Q: The target is a thioesterase from Gammaproteobacteria: MEGLGFHRMVGTDPSGRAVVEYRVADHHCHAVAQGGYVTAWIDSAMARAVGAATNGEFGANTLEIKVSFYRPAMRGQLVTAEGWLDKLGRQIAFAEGELRDESGTVIAKGSSTIKLGKFARPESG

The starting nanobody, numbered sequentially, is: DVQLVESGGGLVQPGGSLRLSCAASGRTIRLYTVGWFRQAPGKEREFVVAIYRYGDTDDAVSLEGRFTISRDNAKNTVYLQINSLRPEDTAVYYCASGLLRRNGKEPRAEDFHYWGQGTLVTVSS

Predicted structure:
Amino acid sequence: MEGLGFHRMVGTDPSGRAVVEYRVADHHCHAVAQGGYVTAWIDSAMARAVGAATNGEFGANTLEIKVSFYRPAMRGQLVTAEGWLDKLGRQIAFAEGELRDESGTVIAKGSSTIKLGKFARPESG
Amino acid sequence: DVQLVESGGGLVQPGGSLRLSCAASGRTIRLYTVGWFRQAPGKEREFVVAIYRYGDTDDAVSLEGRFTISRDNAKNTVYLQINSLRPEDTAVYYCASGLLRRNGKEPRAEDFHYWGQGTLVTVSS
């Protein structure tokens, strides 16, 4: 969490959408942010979309993730990761995600297949 | 908590202009999609105009471009400019915010999570 440069949780939507801001820090970069961190930012947003759609009942176990890198993320930038569900089944979710800079320019796009993992269910007291 | 407060409504003559404001608190409005909807007596709520996180806008084609949306990030406020007012523009105007993306279709009211109380615009006949 802290190592990813979390800046703020923008919000979630119960239809299965999450938007998170990250700060690109020195340790994320050689010349530019390394692809593993870019992937982690997008993956986090897609996983949060599962939580949003399931009212926190299920977490996300990523089975497959693909990320295409369009532009570099630069040291010091504030970047926005957005994740959303294309499909939410009983055991499997299909998600997409994007990373954009402050101007809205796409840095990277991703998709994933997610196995739903069950958390302890909140019960009415 | 997120609150949206509309202001600027009132009684106006046909052909006049009016500027409505939607002031946000609890959240940074530039990070959301903000839309204006209106509801005339006895009619269903209808889409008027929206501004998306990265500055793109959509307006209802039926309103013939008389409605323009803008955003002032420093004041955390969104504006609706209404020109060439007609008696049929009489309605309660609502500001709403959500995380929806621009997708080539008119935004629907169900895509927005936070709503203001509305401000009444009356155009004299």
């Amino acid at each position: 969490m802290e190592g990813l440069g979390f800046h703020r949780m923008v919000g979630t939507d119960p239809s299965g959408r999450a938007v998170v801001e990250y700060r690109v820090a020195d340790h994320h970069c050689h010349a530019v942010a390394q692809g593993g961190y870019v992937t982690a930012w997008i993956d986090s947003a897609m996983a949060r979309a599962v939580g949003a759609a399931t009212n926190g009942e299920f977490g996300a176990n990523t089975l497959e993730i693909k990320v295409s890198f369009y532009r570099p993320a630069m040291r010091g930038q504030l970047v926005t990761a957005e994740g959303w569900l294309d499909k939410l089944g009983r055991q499997i979710a299909f998600a997409e995600g994007e990373l954009r800079d402050e101007s809205g320019t796409v840095i990277a796009k991703g998709s994933s297949t997610i196995k739903l993992g069950k958390f302890a269910r909140p019960e009415s007291g | 908590d997120v609150q949206l407060v509309e202001s600027g409504g009132g009684l106006v003559q046909p052909g006049g202009s009016l500027r409505l404001s939607c002031a946000a608190s609890g959240r940074t409005i530039r990070l959301y999609t903000v839309g204006w909807f209106r509801q005339a007596p006895g009619k269903e709520r209808e889409f008027v105009v929206a501004i998306y996180r990265y500055g793109d806008t959509d307006d209802a084609v039926s309103l013939e471009g008389r409605f323009t949306i803008s955003r002032d990030n420093a004041k955390n406020t969104v504006y609706l400019q209404i020109n060439s007012l007609r008696p049929e523009d009489t309605a309660v105007y609502y500001c709403a915010s959500g995380l929806l993306r621009r997708n080539g279709k008119e935004p629907r009211a169900e895509d927005f999570h936070y709503w203001g109380q509305g401000t009444l615009v009356t155009v004299s006949s």

A: Every structure and binding effect discussed here is predicted by computation, not measured.

Q: Tell me if R101→H, in the binder's CDR3, compromises binding.

A: Yes, predicted binding is compromised. R101 forms a salt bridge with the target's E98 and lies against its R17, E82 and W84, despite the nearby positive charges of R17 and R100. The histidine variant has no reliable pose. Shorter and mostly neutral, histidine probably cannot replace that bridge. The starting design remains the incumbent.

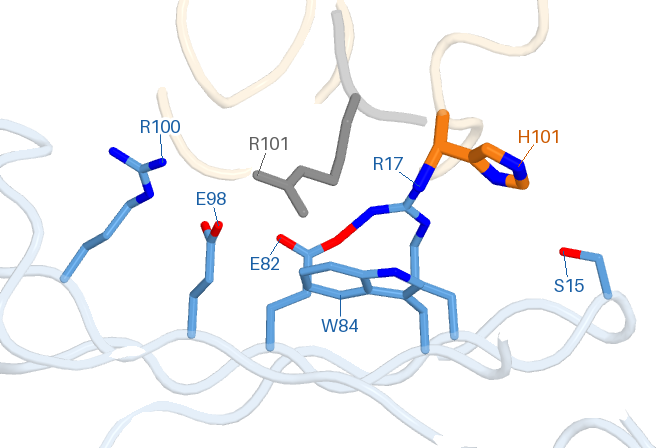
R101→H near the target's R17, E82, W84, E98 and R100, with the old side chain gray, the new one orange and target residues blue. In every panel, a dashed line is a polar contact in that particular model; the discussion ignores those that don't recur across predictions.

Q: Does R101→Y reduce binding to the target?

A: Yes, it is predicted to reduce it, again leaving the pose uncertain. Tyrosine could in principle pack against the target's W84, but it offers E98 no positive charge, so bulk alone seems insufficient. R101 stays.

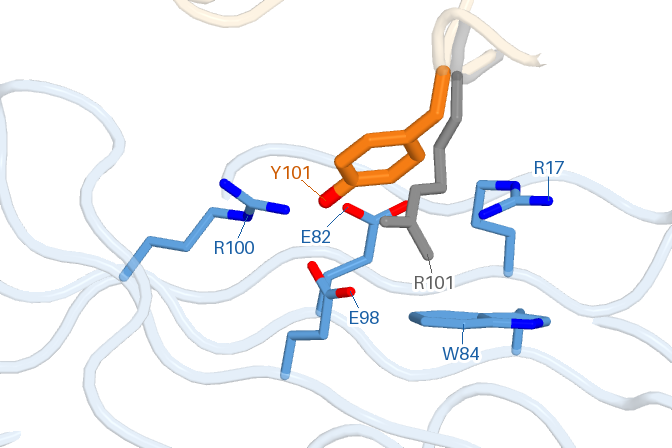
R101→Y laid onto the earlier design's pose, beside the target's R17, E82, W84, E98 and R100.

Q: Would you expect A109→P, also in CDR3, to loosen this binder's hold on the target?

A: No, the predicted hold is about the same. Neither residue makes lasting contact with the target, and any stiffening of the loop by proline brings no evident benefit. The incumbent keeps A109.

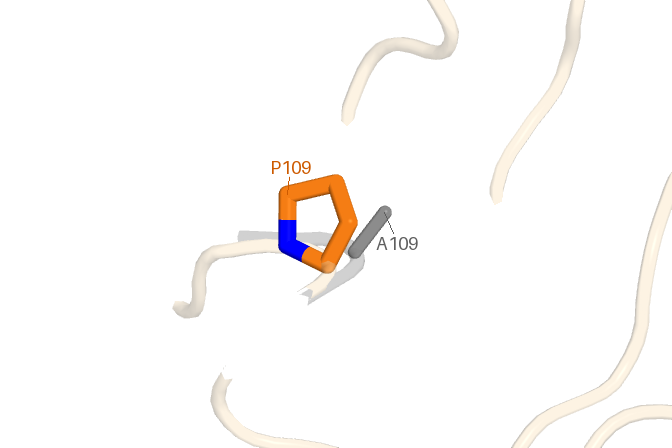
A109→P, with no target residue close enough to be drawn.

Q: Would you expect H113→K, in CDR3, to destabilise the binder–target complex?

A: No, predicted stability stays about the same. H113 hydrogen-bonds to the target's D13 and rests against it. Lysine might seem a natural partner for aspartate, yet it finds no steady contact. Meanwhile the binder's L99 gains packing on the target's V19, which may offset the loss. The mutation is not kept.

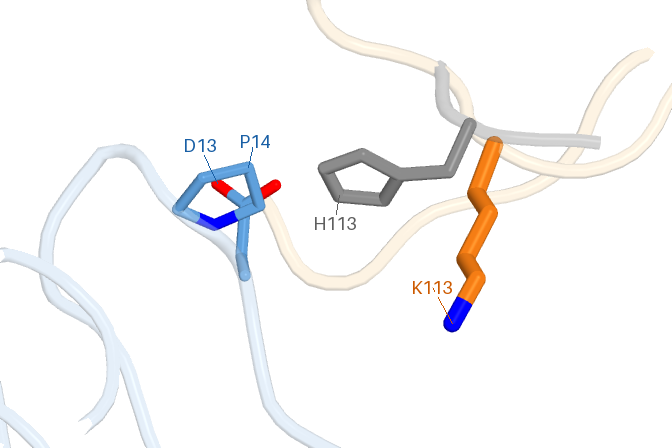
H113→K beside the target's D13 and P14.

Q: How would you characterise the impact of R101→N on the bound state?

A: The modelled bound state is destabilised, with no dependable pose. Asparagine can hydrogen-bond, but it is short and neutral, so it probably supplies neither the bridge to the target's E98 nor the packing along W84. The incumbent stands.

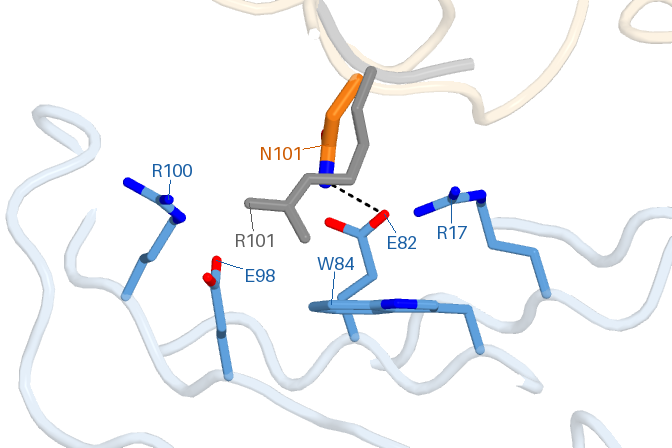
R101→N among the target's R17, E82, W84, E98 and R100.

Q: Tell me if Y32→W, in CDR1, compromises binding.

A: It doesn't; it strengthens predicted binding. Y32 hydrogen-bonds to the backbone of the target's V10. Tryptophan gives up that bond but packs on the neighbouring G11, and the binder's L99 picks up contact with the target's V19. Glycine has no side chain, so it plausibly leaves a flat patch of strand that suits a broad ring. This variant becomes the incumbent.

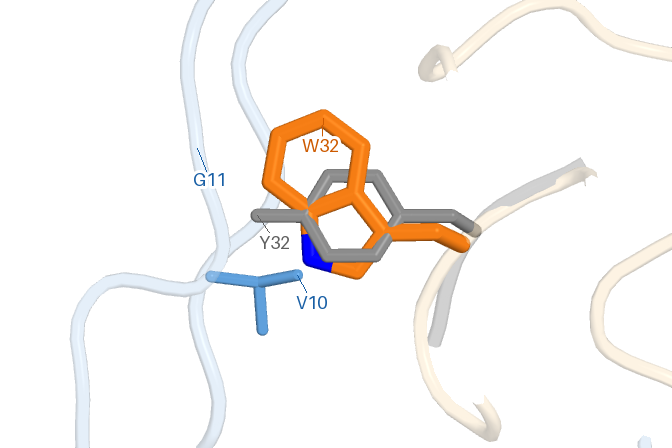
Y32→W beside the target's V10 and G11.

Q: Does Y54→H, in CDR2, reduce binding to the target?

A: Yes, it greatly reduces predicted binding. Y54 lies against the target's R100 and G104, whereas the histidine variant settles into no convincing pose. A smaller, more polar ring probably covers the arginine side chain and the adjacent loop less well. Y54 stays.

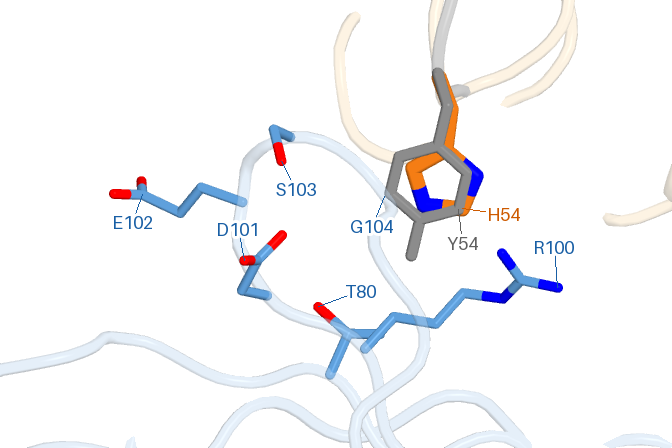
Y54→H laid onto the earlier design's pose, near the target's T80, R100, D101 and G104.

Q: Would you expect R101→E to loosen this binder's hold on the target?

A: Yes, the predicted hold loosens sharply, and the pose becomes unreliable. In the incumbent, R101 bridges to both E82 and E98 of the target. Glutamate might have paired with the target's R17 or R100, but it also faces those two acids, and their repulsion probably dominates. The mutation is dropped.

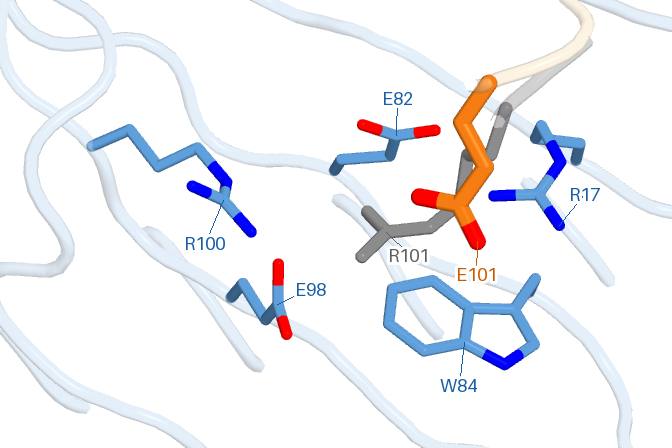
R101→E among the target's R17, E82, W84, E98 and R100.

Q: Would you expect Y54→R to destabilise the binder–target complex?

A: Yes, the complex is predicted to be much less stable, with no well-defined pose. Arginine removes the ring that rests on the target's R100 and G104, and would put a positive charge beside R100. Both changes could contribute. The incumbent is unchanged.

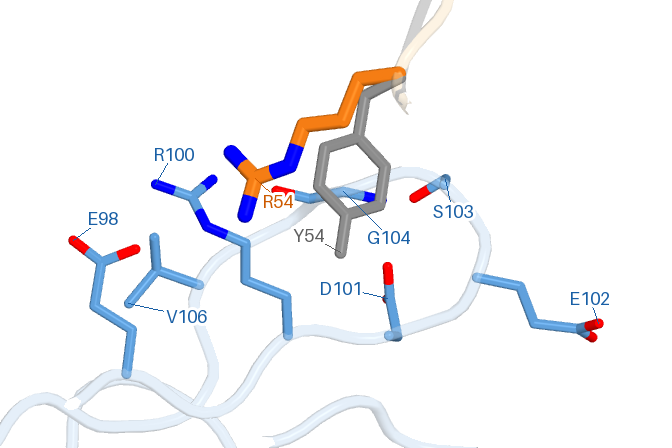
Y54→R laid onto the earlier design's pose, near the target's E98, R100, D101 and G104.

Q: How would you characterise the impact of R53→M, in CDR2, on the bound state?

A: The computed bound state is destabilised. R53 forms a salt bridge with the target's E82. Methionine packs on the target's V19 instead, and the binder's H113 loses its packing on D13. The new hydrophobic contact apparently does not repay these losses, so R53 is retained.

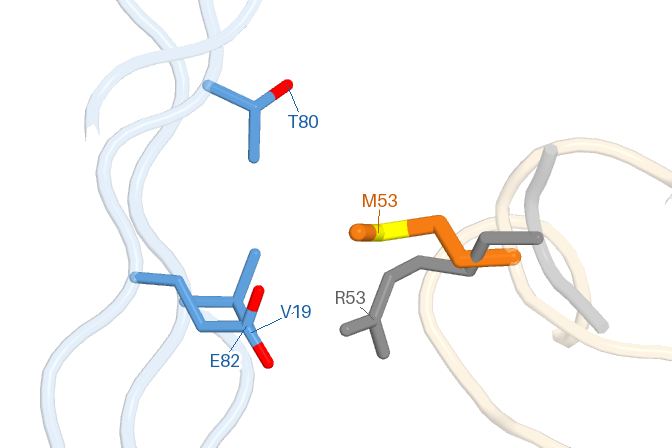
R53→M near the target's V19, T80 and E82.

Q: Tell me if Y54→S compromises binding.

A: Yes, predicted binding is severely compromised, and no trustworthy pose emerges. Serine keeps a hydroxyl but has no ring to lay across the target's R100 and G104. Taken with the histidine and arginine variants, this suggests that tyrosine's broad, uncharged face is what matters. Y54 remains.

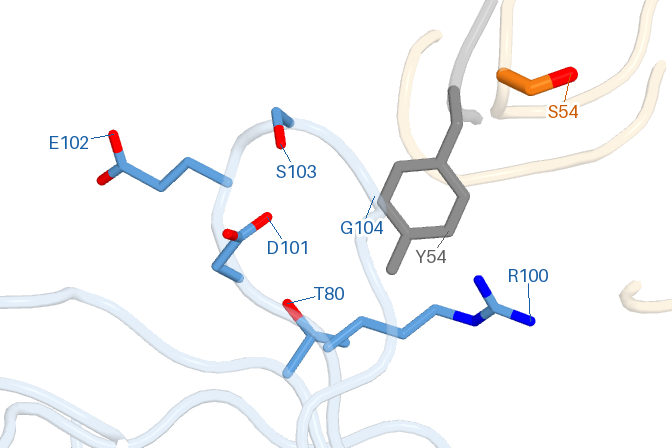
Y54→S near the target's T80, R100, D101 and G104.

Q: Does R53→W reduce binding to the target?

A: Yes, the predicted reduction is large, and the binder's placement becomes uncertain. Tryptophan cannot form the salt bridge to the target's E82, and its rigid bulk may be harder to accommodate than flexible methionine. The incumbent keeps its arginine.

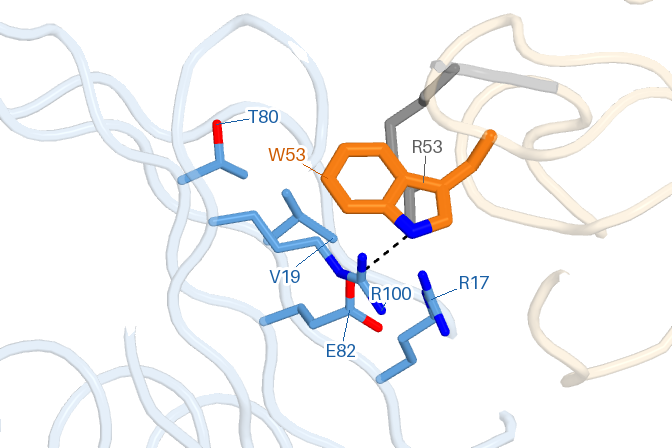
R53→W near the target's R17, V19, T80, E82 and R100.

Q: Would you expect R53→L to loosen this binder's hold on the target?

A: Yes, the modelled hold loosens. Leucine still touches the target's E82, but only by packing, with no charge to answer the carboxylate. All three hydrophobic replacements fare worse than arginine, which points to the salt bridge as their common loss. R53 stays.

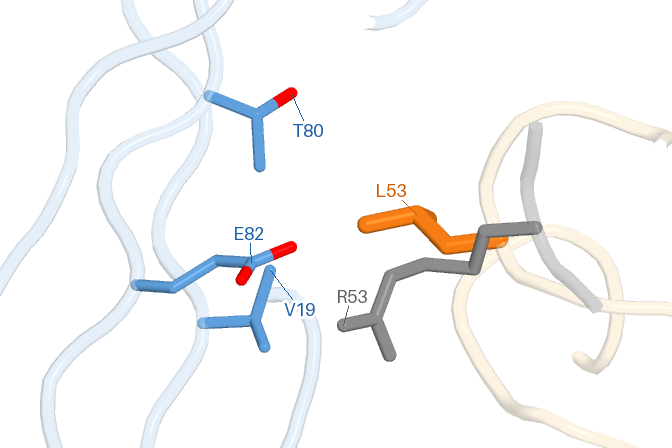
R53→L near the target's V19, T80 and E82.

Q: Would you expect H113→Q to destabilise the binder–target complex?

A: No, the complex is predicted to be much more stable. In the incumbent, H113 hydrogen-bonds to the target's D13 and packs on D13 and P14. Glutamine keeps the D13 packing, leaves P14 and bonds to the backbone of T12 instead. The binder's W32 also gains a hydrogen bond to the backbone of the target's V10.

The flexible amide seems to suit this strand better than histidine's ring or lysine's charge, and two backbone bonds may anchor the binder more firmly along it. This variant, carrying W32 and Q113, is the new incumbent.

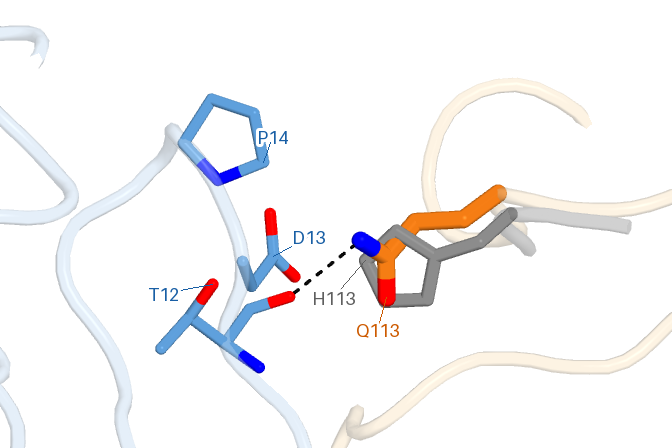
H113→Q beside the target's T12, D13 and P14.

Q: How would you characterise the impact of I29→L, in CDR1, on the bound state?

A: The predicted bound state is stabilised. Neither residue touches the target consistently, so the contacts don't explain the gain. Leucine might subtly reshape the loop that carries the binder's R30, L31 and W32, but that is conjecture. The mutation is carried forward.

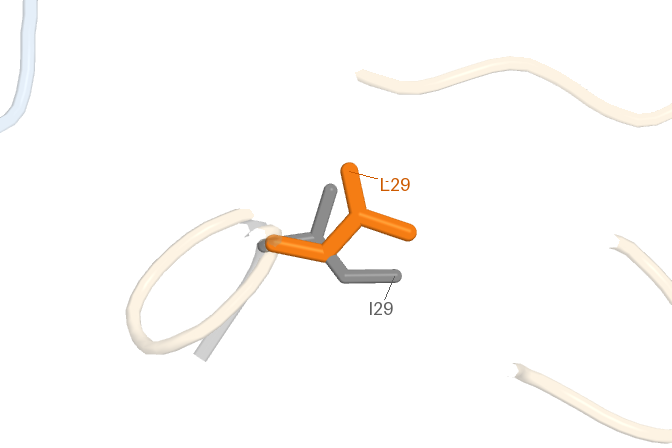
I29→L, with no target residue near enough to be drawn.

Q: Which design is best overall?

A: The one combining I29→L/Y32→W/H113→Q. It is predicted to bind far better than the start, and its interface is modelled with confidence.

Its sequence is: DVQLVESGGGLVQPGGSLRLSCAASGRTLRLWTVGWFRQAPGKEREFVVAIYRYGDTDDAVSLEGRFTISRDNAKNTVYLQINSLRPEDTAVYYCASGLLRRNGKEPRAEDFQYWGQGTLVTVSS

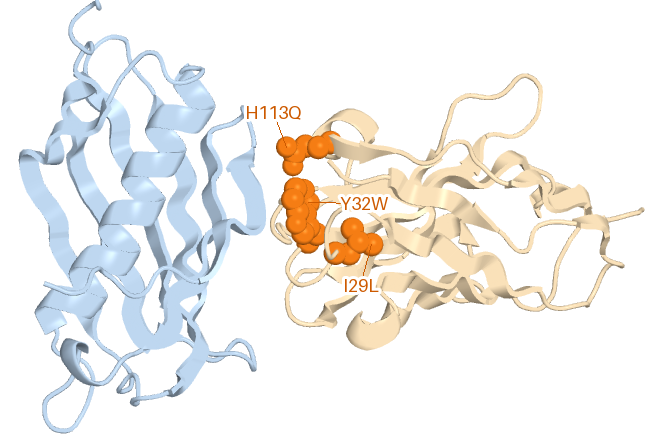
The whole final complex, with the target pale blue, the binder pale orange and side chains that differ from the start as orange spheres.

Q: What does this target want from a binder?

A: The predictions favor close contact along the target's V10 to D13 stretch. That means a broad ring at binder position 32, covering V10 and G11, and a neutral amide at 113, bonding to the T12 backbone. The binder's L31 packs on V10 and E21, its L99 on G11, T12 and V19, and its R30 pairs with E21, although these three positions are untested. Leucine is preferred to isoleucine at 29, for reasons that remain unclear.

They also favor arginines at binder positions 53 and 101, facing the target's E82 and, for R101, E98 as well, plus tyrosine at 54 against the target's R100 and G104. They weigh against hydrophobic replacements at 53, neutral or especially acidic ones at 101, and smaller or positively charged side chains at 54.